# Designing an antibody against a Paenibacillus cell division protein

The target is a cell division protein from Paenibacillus, or possibly one domain of it. The site lies mostly on beta strands, where hydrophobic and charged side chains sit together.

Target: MKMSKTNKNTYTLIGQGSDMEGTLRSESGIRIEGIFRGEIESSGEVVIGASGEAHSNIKGSTIIVAGKVFGDVVAEGRLTLLENGHIVGNIDARSLVISEGGRLNGETRMDHPAAEGRAALGKSAIQTGAETV

Starting antibody Fv: VH: DVQLQESGPSLVKPSQTLSLTCSVTGDSISDGLWSWIRKFPGNRLEYMGYVSDSGVTLYNPSLKSRISITRDTSKNQYYLDLNSVTTEDTATYYCANGGLEYWGQGTLVTVSA VL: DIVLTQSPATLSVTPGNSVSLSCRASQSVSSSLHWYQQKSHESPRLLIKFASTRLSGIPSRFSGSGSGTDFTLSINSVETEDFGMYFCQQSKRKITTFGGGTKLEIK

Folding the sequences together gives this model.
Amino acid sequence: MKMSKTNKNTYTLIGQGSDMEGTLRSESGIRIEGIFRGEIESSGEVVIGASGEAHSNIKGSTIIVAGKVFGDVVAEGRLTLLENGHIVGNIDARSLVISEGGRLNGETRMDHPAAEGRAALGKSAIQTGAETV
Amino acid sequence: DVQLQESGPSLVKPSQTLSLTCSVTGDSISDGLWSWIRKFPGNRLEYMGYVSDSGVTLYNPSLKSRISITRDTSKNQYYLDLNSVTTEDTATYYCANGGLEYWGQGTLVTVSA
Amino acid sequence: DIVLTQSPATLSVTPGNSVSLSCRASQSVSSSLHWYQQKSHESPRLLIKFASTRLSGIPSRFSGSGSGTDFTLSINSVETEDFGMYFCQQSKRKITTFGGGTKLEIK
Repeated sequence: MKMSKTNKNTYTLIGQGSDMEGTLRSESGIRIEGIFRGEIESSGEVVIGASGEAHSNIKGSTIIVAGKVFGDVVAEGRLTLLENGHIVGNIDARSLVISEGGRLNGETRMDHPAAEGRAALGKSAIQTGAETV
Repeated sequence: DVQLQESGPSLVKPSQTLSLTCSVTGDSISDGLWSWIRKFPGNRLEYMGYVSDSGVTLYNPSLKSRISITRDTSKNQYYLDLNSVTTEDTATYYCANGGLEYWGQGTLVTVSA
Repeated sequence: DIVLTQSPATLSVTPGNSVSLSCRASQSVSSSLHWYQQKSHESPRLLIKFASTRLSGIPSRFSGSGSGTDFTLSINSVETEDFGMYFCQQSKRKITTFGGGTKLEIK
């Protein structure tokens, strides 16, 4: 039973306290609140919650990181790295929003067509390149 | 400047455990990922695995039953244990950071009777 | 596993000439392909990240290109310090793999 795209209840959840390994592919949203090892790929939204820890290369449309990611992140649209979020790996995104306190150890590569109207990214850690403290 | 240095025995007998230490200076291992890689004779490189700043590990499946990567944050060191070695484990072993940008100098470990 | 095949295995070149080294992936790695140099008795040195992004301090004569399955490292006007081994590495899959290497040697 397919509902409107405004319905946000279709999610795959790896709950807090879980420790799972494998490949997670979905056409809908994915939320990680536990530990996950392996690939994560969604045509929709991927959220790494504040308690989540993904040892994963992640591909998604919109990606929100409030927890930890150890791996490369590819967002076909926006990657948002929240205040306590931490990514160790390389990033490829059309746009990047980093909140104060978000940490990125790795290199950033941006797809420029979407970034033309995104002057607000001027203070983000877009060109971290090599791993930094 | 981040520097990594491998240490341990250069000769290990078959069936024993190969144990190596990586000493890190210029950065804290309590942040990020810390890796082991080896290069076989004939120049083939193999990624062995890592330990994260939370102590979570990820291992190459080909080594999963034999490998252990651990750390001691108070010494700023992390370790490789490879059990039940054979002559096929003879290689130069490297430690490196998660992005594989900073590498140790490498240590040759020969497995021989 | 993603297999990376580098060719040629050995490339002999006279300093001053330009060369291209090939890396082919068994399945798409998008742009998650990186290049390393390793000289005798040294550890690997990262040259190029994400197919084409040159690291700071790497001479401009090194460049990378490609996407998907076919990747190229180009060296314009090879210098004597460039001789050694070159490896590609993919990070598309969580267990990263390396190519078998190309030896660049003086002709």

All structures and binding effects here are computed, not measured, and may be mistaken.

Numbering runs sequentially along each chain. Antibody residues are marked heavy or light; all others are the target's. Each step alters the template, the best design so far, and is compared with it.

## Step 1: heavy L33K + light S91D

What happens when CDR-H1 and CDR-L3 each gain a charge?

Prediction: The complex is strongly destabilized. In the template, heavy Leu33 rests against Phe70, and the backbone of light Ser91 hydrogen-bonds to Asn57. The variant has no reliable docking, perhaps because charges are costly to bury there.

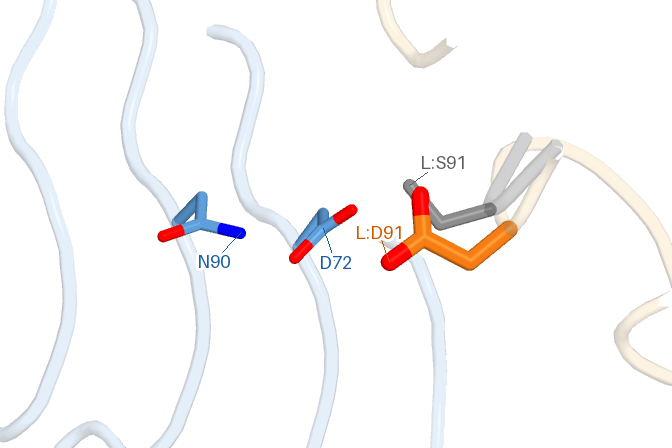
Light S91D overlaid on the template near Asp72 and Asn90, with the old side chain gray, the new one orange and target residues blue. Here and below, any dashes link polar atoms that lie close in one sampled model; the text goes by what most predictions agree on, which may be fewer bonds.

## Step 2: heavy G32L + light S52R

Do larger side chains in CDR-H1 and CDR-L2 help?

Prediction: Binding is about the same, so the template stays. Heavy Gly32 grazes Phe70 and Val88, whereas leucine packs against Phe70 and His86. Light position 52 makes no lasting contact either way. The added packing brings no evident reward.

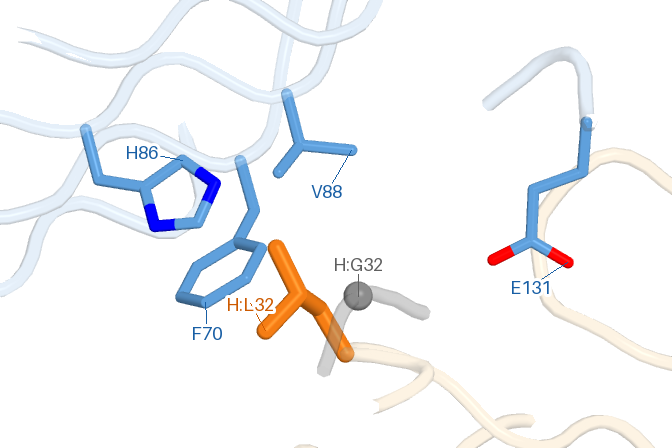
Heavy G32L with Phe70, His86, Val88 and Glu131.

## Step 3: heavy L33T + heavy D53G + light K92T

What if three side chains shrink?

Prediction: The variant binds worse, and its placement is uncertain. Removing light Lys92 should ease repulsion from Lys59. However, heavy Leu33 and heavy Asp53 both cover Phe70, and the aspartate pairs with Lys68. Those losses may outweigh any relief.

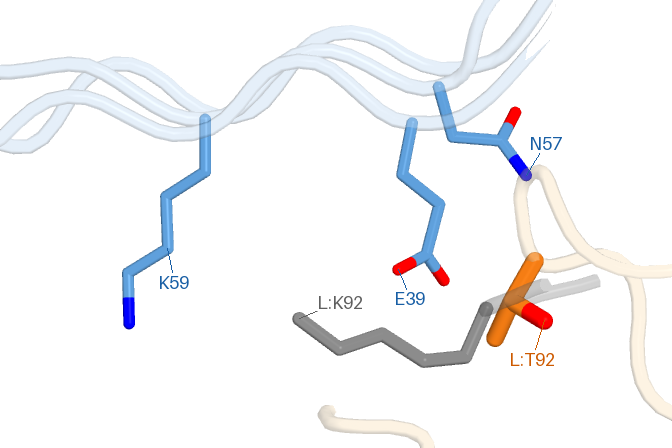
Light K92T overlaid on the template near Glu39, Asn57 and Lys59.

## Step 4: heavy D31E + light K94M

How about a longer acid in CDR-H1 and an uncharged chain in CDR-L3?

Prediction: The pair stabilizes the complex and enters the template. The pose shifts, with heavy Glu31 keeping the salt bridge to Arg103. Light Met94 retains the lysine's packing on His55 and Ser56, adds Asn57 and Gly71, and forms a backbone hydrogen bond to Glu39. A flexible, neutral chain probably nestles here more easily.

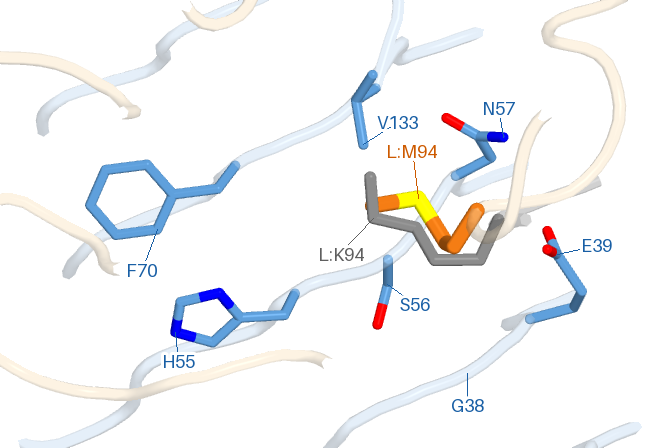
Light K94M with Gly38, Glu39, His55, Ser56 and Asn57.

## Step 5: heavy Y50A + light R93Y

Can CDR-H2 give up a ring while CDR-L3 gains one?

Prediction: This design binds far worse. Heavy Tyr50 packs on and hydrogen-bonds to His55, and light Arg93 lies against Glu39. No dependable pose emerges. Alanine may leave a gap, while tyrosine cannot complement the acid's charge.

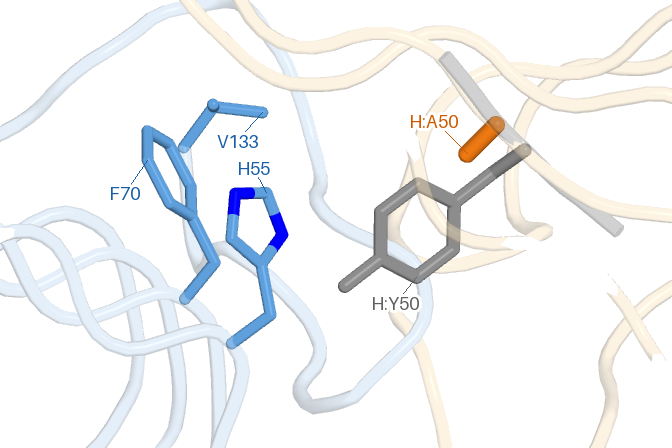
Heavy Y50A with His55, Phe70 and Val133.

## Step 6: heavy T57G + heavy G98L

What follows when CDR-H2 gains a glycine and CDR-H3 loses one?

Prediction: The complex is destabilized. Heavy position 57 keeps its backbone hydrogen bond to Arg37, and heavy Leu58 joins it there as the pose moves. Heavy position 98 trades faint contact with the target's tail for faint contact with Val88. These contacts leave the decline unexplained.

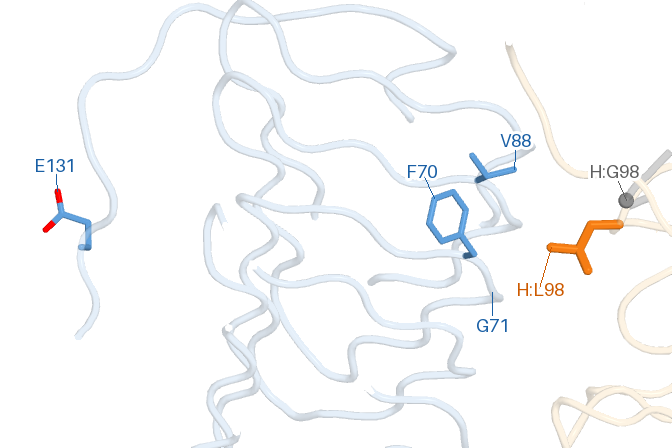
Heavy G98L with Phe70, Gly71, Val88 and Glu131.

## Step 7: heavy S54L + light R93K

Is a hydrophobic swap in CDR-H2 tolerated alongside a conservative one in CDR-L3?

Prediction: Binding is much worse, with no convincing pose. Leucine cannot reproduce the hydrogen bond from heavy Ser54 to Glu53. Lysine keeps the charge of light Arg93 but lacks its flat guanidinium group for lying against Glu39. Either could matter.

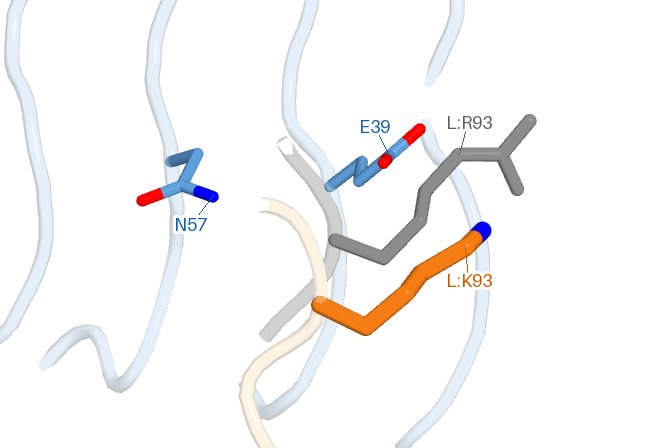
Light R93K with Glu39 and Asn57.

## Step 8: heavy L33G + heavy G99Q

What if bulk moves from CDR-H1 to CDR-H3?

Prediction: These swaps severely destabilize the complex, leaving its arrangement uncertain. Glycine removes the heavy Leu33 side chain that covers Phe70. Glutamine may also crowd a spot where heavy Gly99 just brushes Thr132.

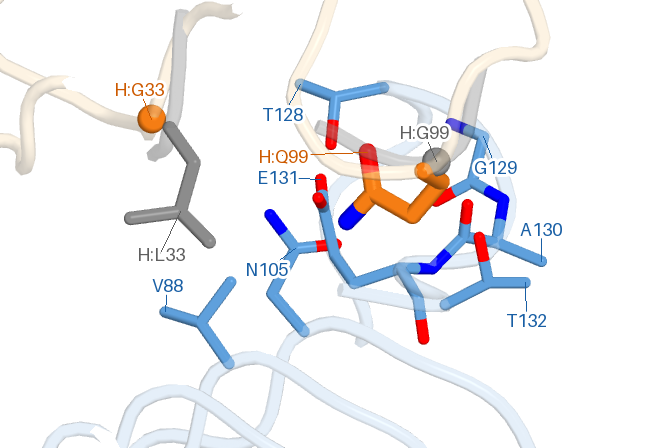
Heavy G99Q + heavy L33G overlaid on the template near Val88, Asn105 and Thr128 through Thr132.

## Step 9: heavy E31D + heavy L100R + heavy Y102E

Does it matter if the shorter acid returns and CDR-H3 gains two charges?

Prediction: Binding is essentially unchanged, and the template stands. Despite a shifted pose, heavy Asp31 still pairs with Arg103. Neither new CDR-H3 residue holds a contact, and their predecessors offer little. Either acid seems adequate, which hints that light Met94 matters more in step 4.

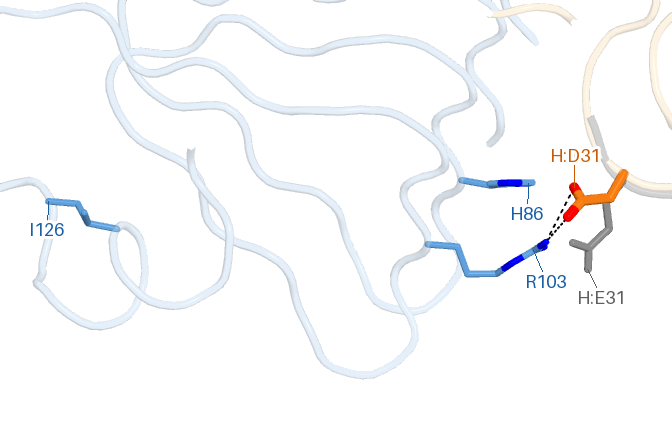
Heavy E31D with His86, Arg103 and Ile126.

## Step 10: heavy S52T + light F50I

How do beta-branched side chains fare in CDR-H2 and CDR-L2?

Prediction: The antibody binds far worse. Heavy Thr52 adds His55 to the serine's contact with Phe70. Light Ile50 keeps the phenylalanine's partner, Asn90, and reaches Arg109, as does light Ser52. Heavy Leu58 gains Arg37, while heavy Val56 loses Glu53. Contacts mostly increase, so they do not account for the drop.

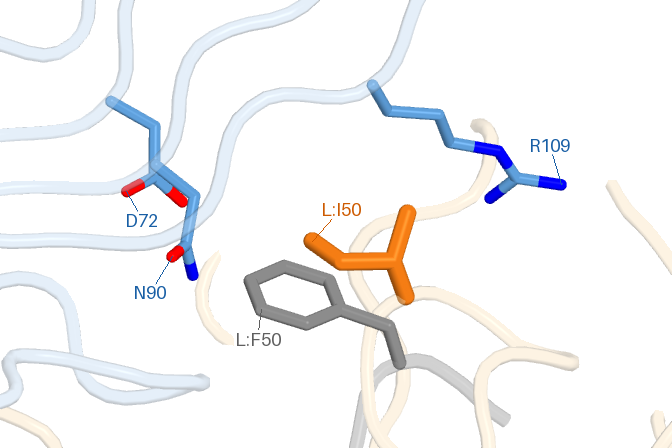
Light F50I with Asp72, Asn90 and Arg109.

## Step 11: heavy S52L + heavy T57S + heavy L100D

What do two CDR-H2 swaps and an acid in CDR-H3 accomplish?

Prediction: They greatly destabilize the complex, and no pose is trustworthy. Heavy Thr57 holds Arg37 through its backbone, which serine could also do, and heavy Leu100 scarcely meets Thr132. Suspicion therefore falls on heavy position 52, where leucine may be too large beside Phe70.

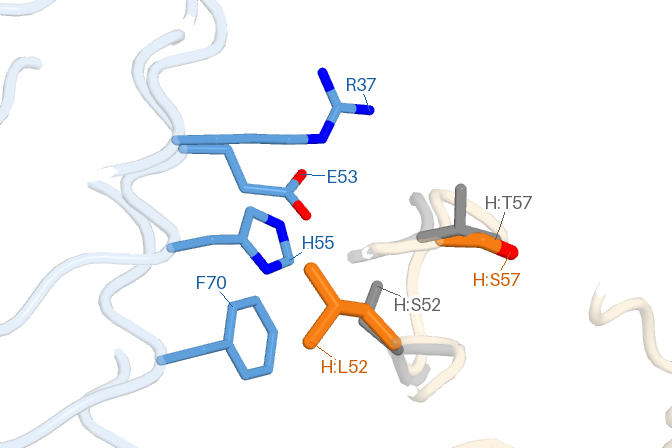
Heavy S52L + heavy T57S overlaid on the template near Arg37, Glu53, His55 and Phe70.

## Step 12: heavy L33I + heavy D53Y

What about reshaping a leucine in CDR-H1 and replacing a CDR-H2 acid with a ring?

Prediction: The design binds far better and becomes the template. Heavy Ile33 extends the packing on Phe70 to Val88. Heavy Tyr53 gives up the aspartate's salt bridge to Lys68, but lies across Lys68, Phe70, His86 and Val88 and hydrogen-bonds to His86. In the adjusted pose, light Met94 also meets Gly38. Covering this largely hydrophobic patch appears to be worth more than the ion pair.

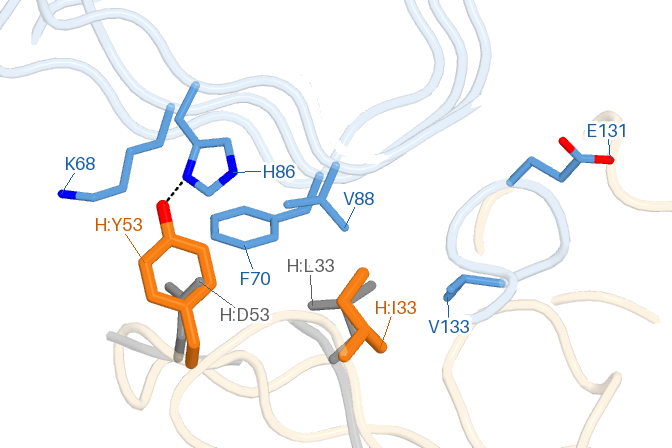
Heavy D53Y + heavy L33I with Lys68, Phe70, His86 and Val88.

## Step 13: heavy G32A + heavy Y53H

Will a smaller ring serve, with a methyl group added in CDR-H1?

Prediction: Stability falls sharply. Of the tyrosine's partners, heavy His53 keeps only Phe70. The pose shifts, heavy Ile33 loses Val88, and heavy Ala32 skims Asn105 without the glycine's slight touch on Val88. Histidine is probably too short to span the patch, though the alanine may contribute.

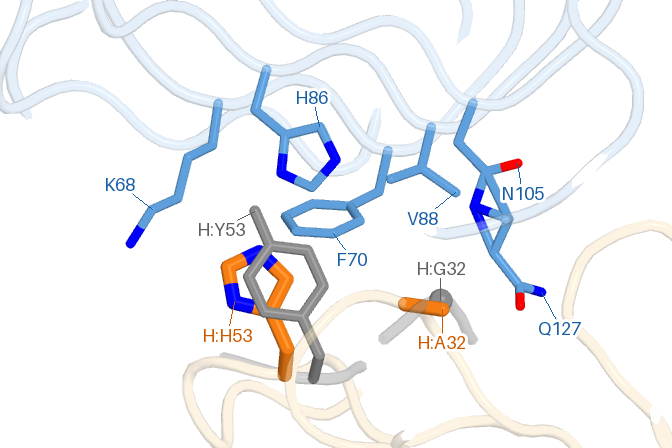
Heavy Y53H + heavy G32A with Lys68, Phe70, His86, Val88 and Asn105.

## Step 14: heavy G99S + light K49E

What comes of a serine in CDR-H3 and a charge reversal in the light framework?

Prediction: The variant binds worse. The salt bridge from light Lys49 to Glu107 gives way to two neighboring acids, the likely cause. The pose moves, and heavy position 99 loses only fleeting contact with the target's tail.

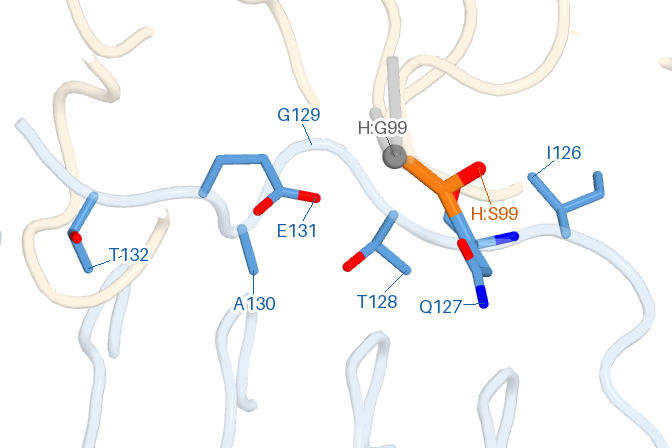
Heavy G99S with Ile126 through Thr132.

## Step 15: heavy S52L + light M94Q

How does leucine in CDR-H2 combine with an amide in CDR-L3?

Prediction: The complex is heavily destabilized and finds no clear docking. Leucine again replaces the small heavy Ser52 beside Phe70. Glutamine may be too polar for light Met94's niche among Gly38, His55, Ser56, Asn57 and Gly71, but the two effects cannot be separated.

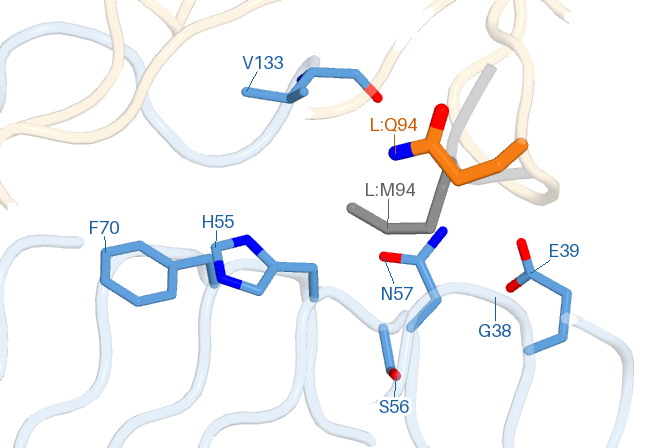
Light M94Q overlaid on the template near Gly38, Glu39, His55, Ser56 and Asn57.

## Step 16: heavy Y50R + heavy S54T + heavy G99S

What do arginine and threonine in CDR-H2 bring, together with serine in CDR-H3?

Prediction: The antibody binds better, and all three swaps are kept. In a shifted pose, heavy Arg50 exchanges the tyrosine's contacts with His55 for a hydrogen bond to the backbone of Phe70. Heavy Thr54 preserves the hydrogen bond to Glu53 and adds packing on Glu53, Lys68 and Phe70. Heavy Ser99 has no stable partner, so the CDR-H2 swaps are the likelier source of the gain.

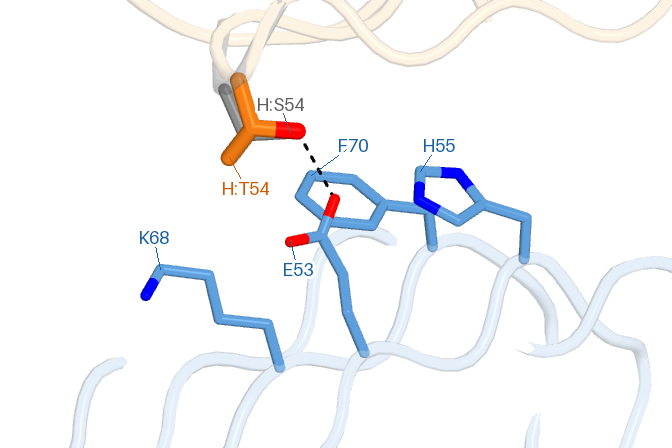
Heavy S54T with Glu53, His55, Lys68 and Phe70.

## The resulting design

The best design carries heavy D31E + L33I + Y50R + D53Y + S54T + G99S and light K94M. It is predicted to bind far better than the start, with a confidently modelled interface.

Final antibody: VH: DVQLQESGPSLVKPSQTLSLTCSVTGDSISEGIWSWIRKFPGNRLEYMGRVSYTGVTLYNPSLKSRISITRDTSKNQYYLDLNSVTTEDTATYYCANGSLEYWGQGTLVTVSA VL: DIVLTQSPATLSVTPGNSVSLSCRASQSVSSSLHWYQQKSHESPRLLIKFASTRLSGIPSRFSGSGSGTDFTLSINSVETEDFGMYFCQQSKRMITTFGGGTKLEIK

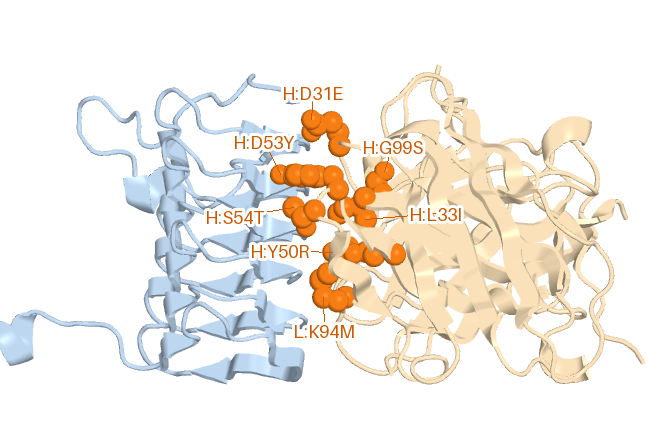
The final complex, with the target pale blue, the antibody pale orange and side chains that differ from the start as orange spheres.

## What does this target want?

The predictions favor covering Phe70, His86 and Val88 with isoleucine at heavy 33 and tyrosine at heavy 53. Around them, they favor a small serine at heavy 52, a hydroxyl at heavy 54 for Glu53, and a long hydrogen-bond donor at heavy 50. Light 94 suits methionine, beside His55 through Asn57. The preferred designs also keep an acid at heavy 31 for Arg103, lysine at light 49 for Glu107, arginine at light 93 for Glu39, and phenylalanine at light 50 for Asn90. CDR-H3 makes little direct contact.

Since every swap is tested in company, the cautions are inferences: avoid small or charged residues at heavy 33, extra bulk at heavy 52, a shorter ring at heavy 53, and an acid facing Glu107.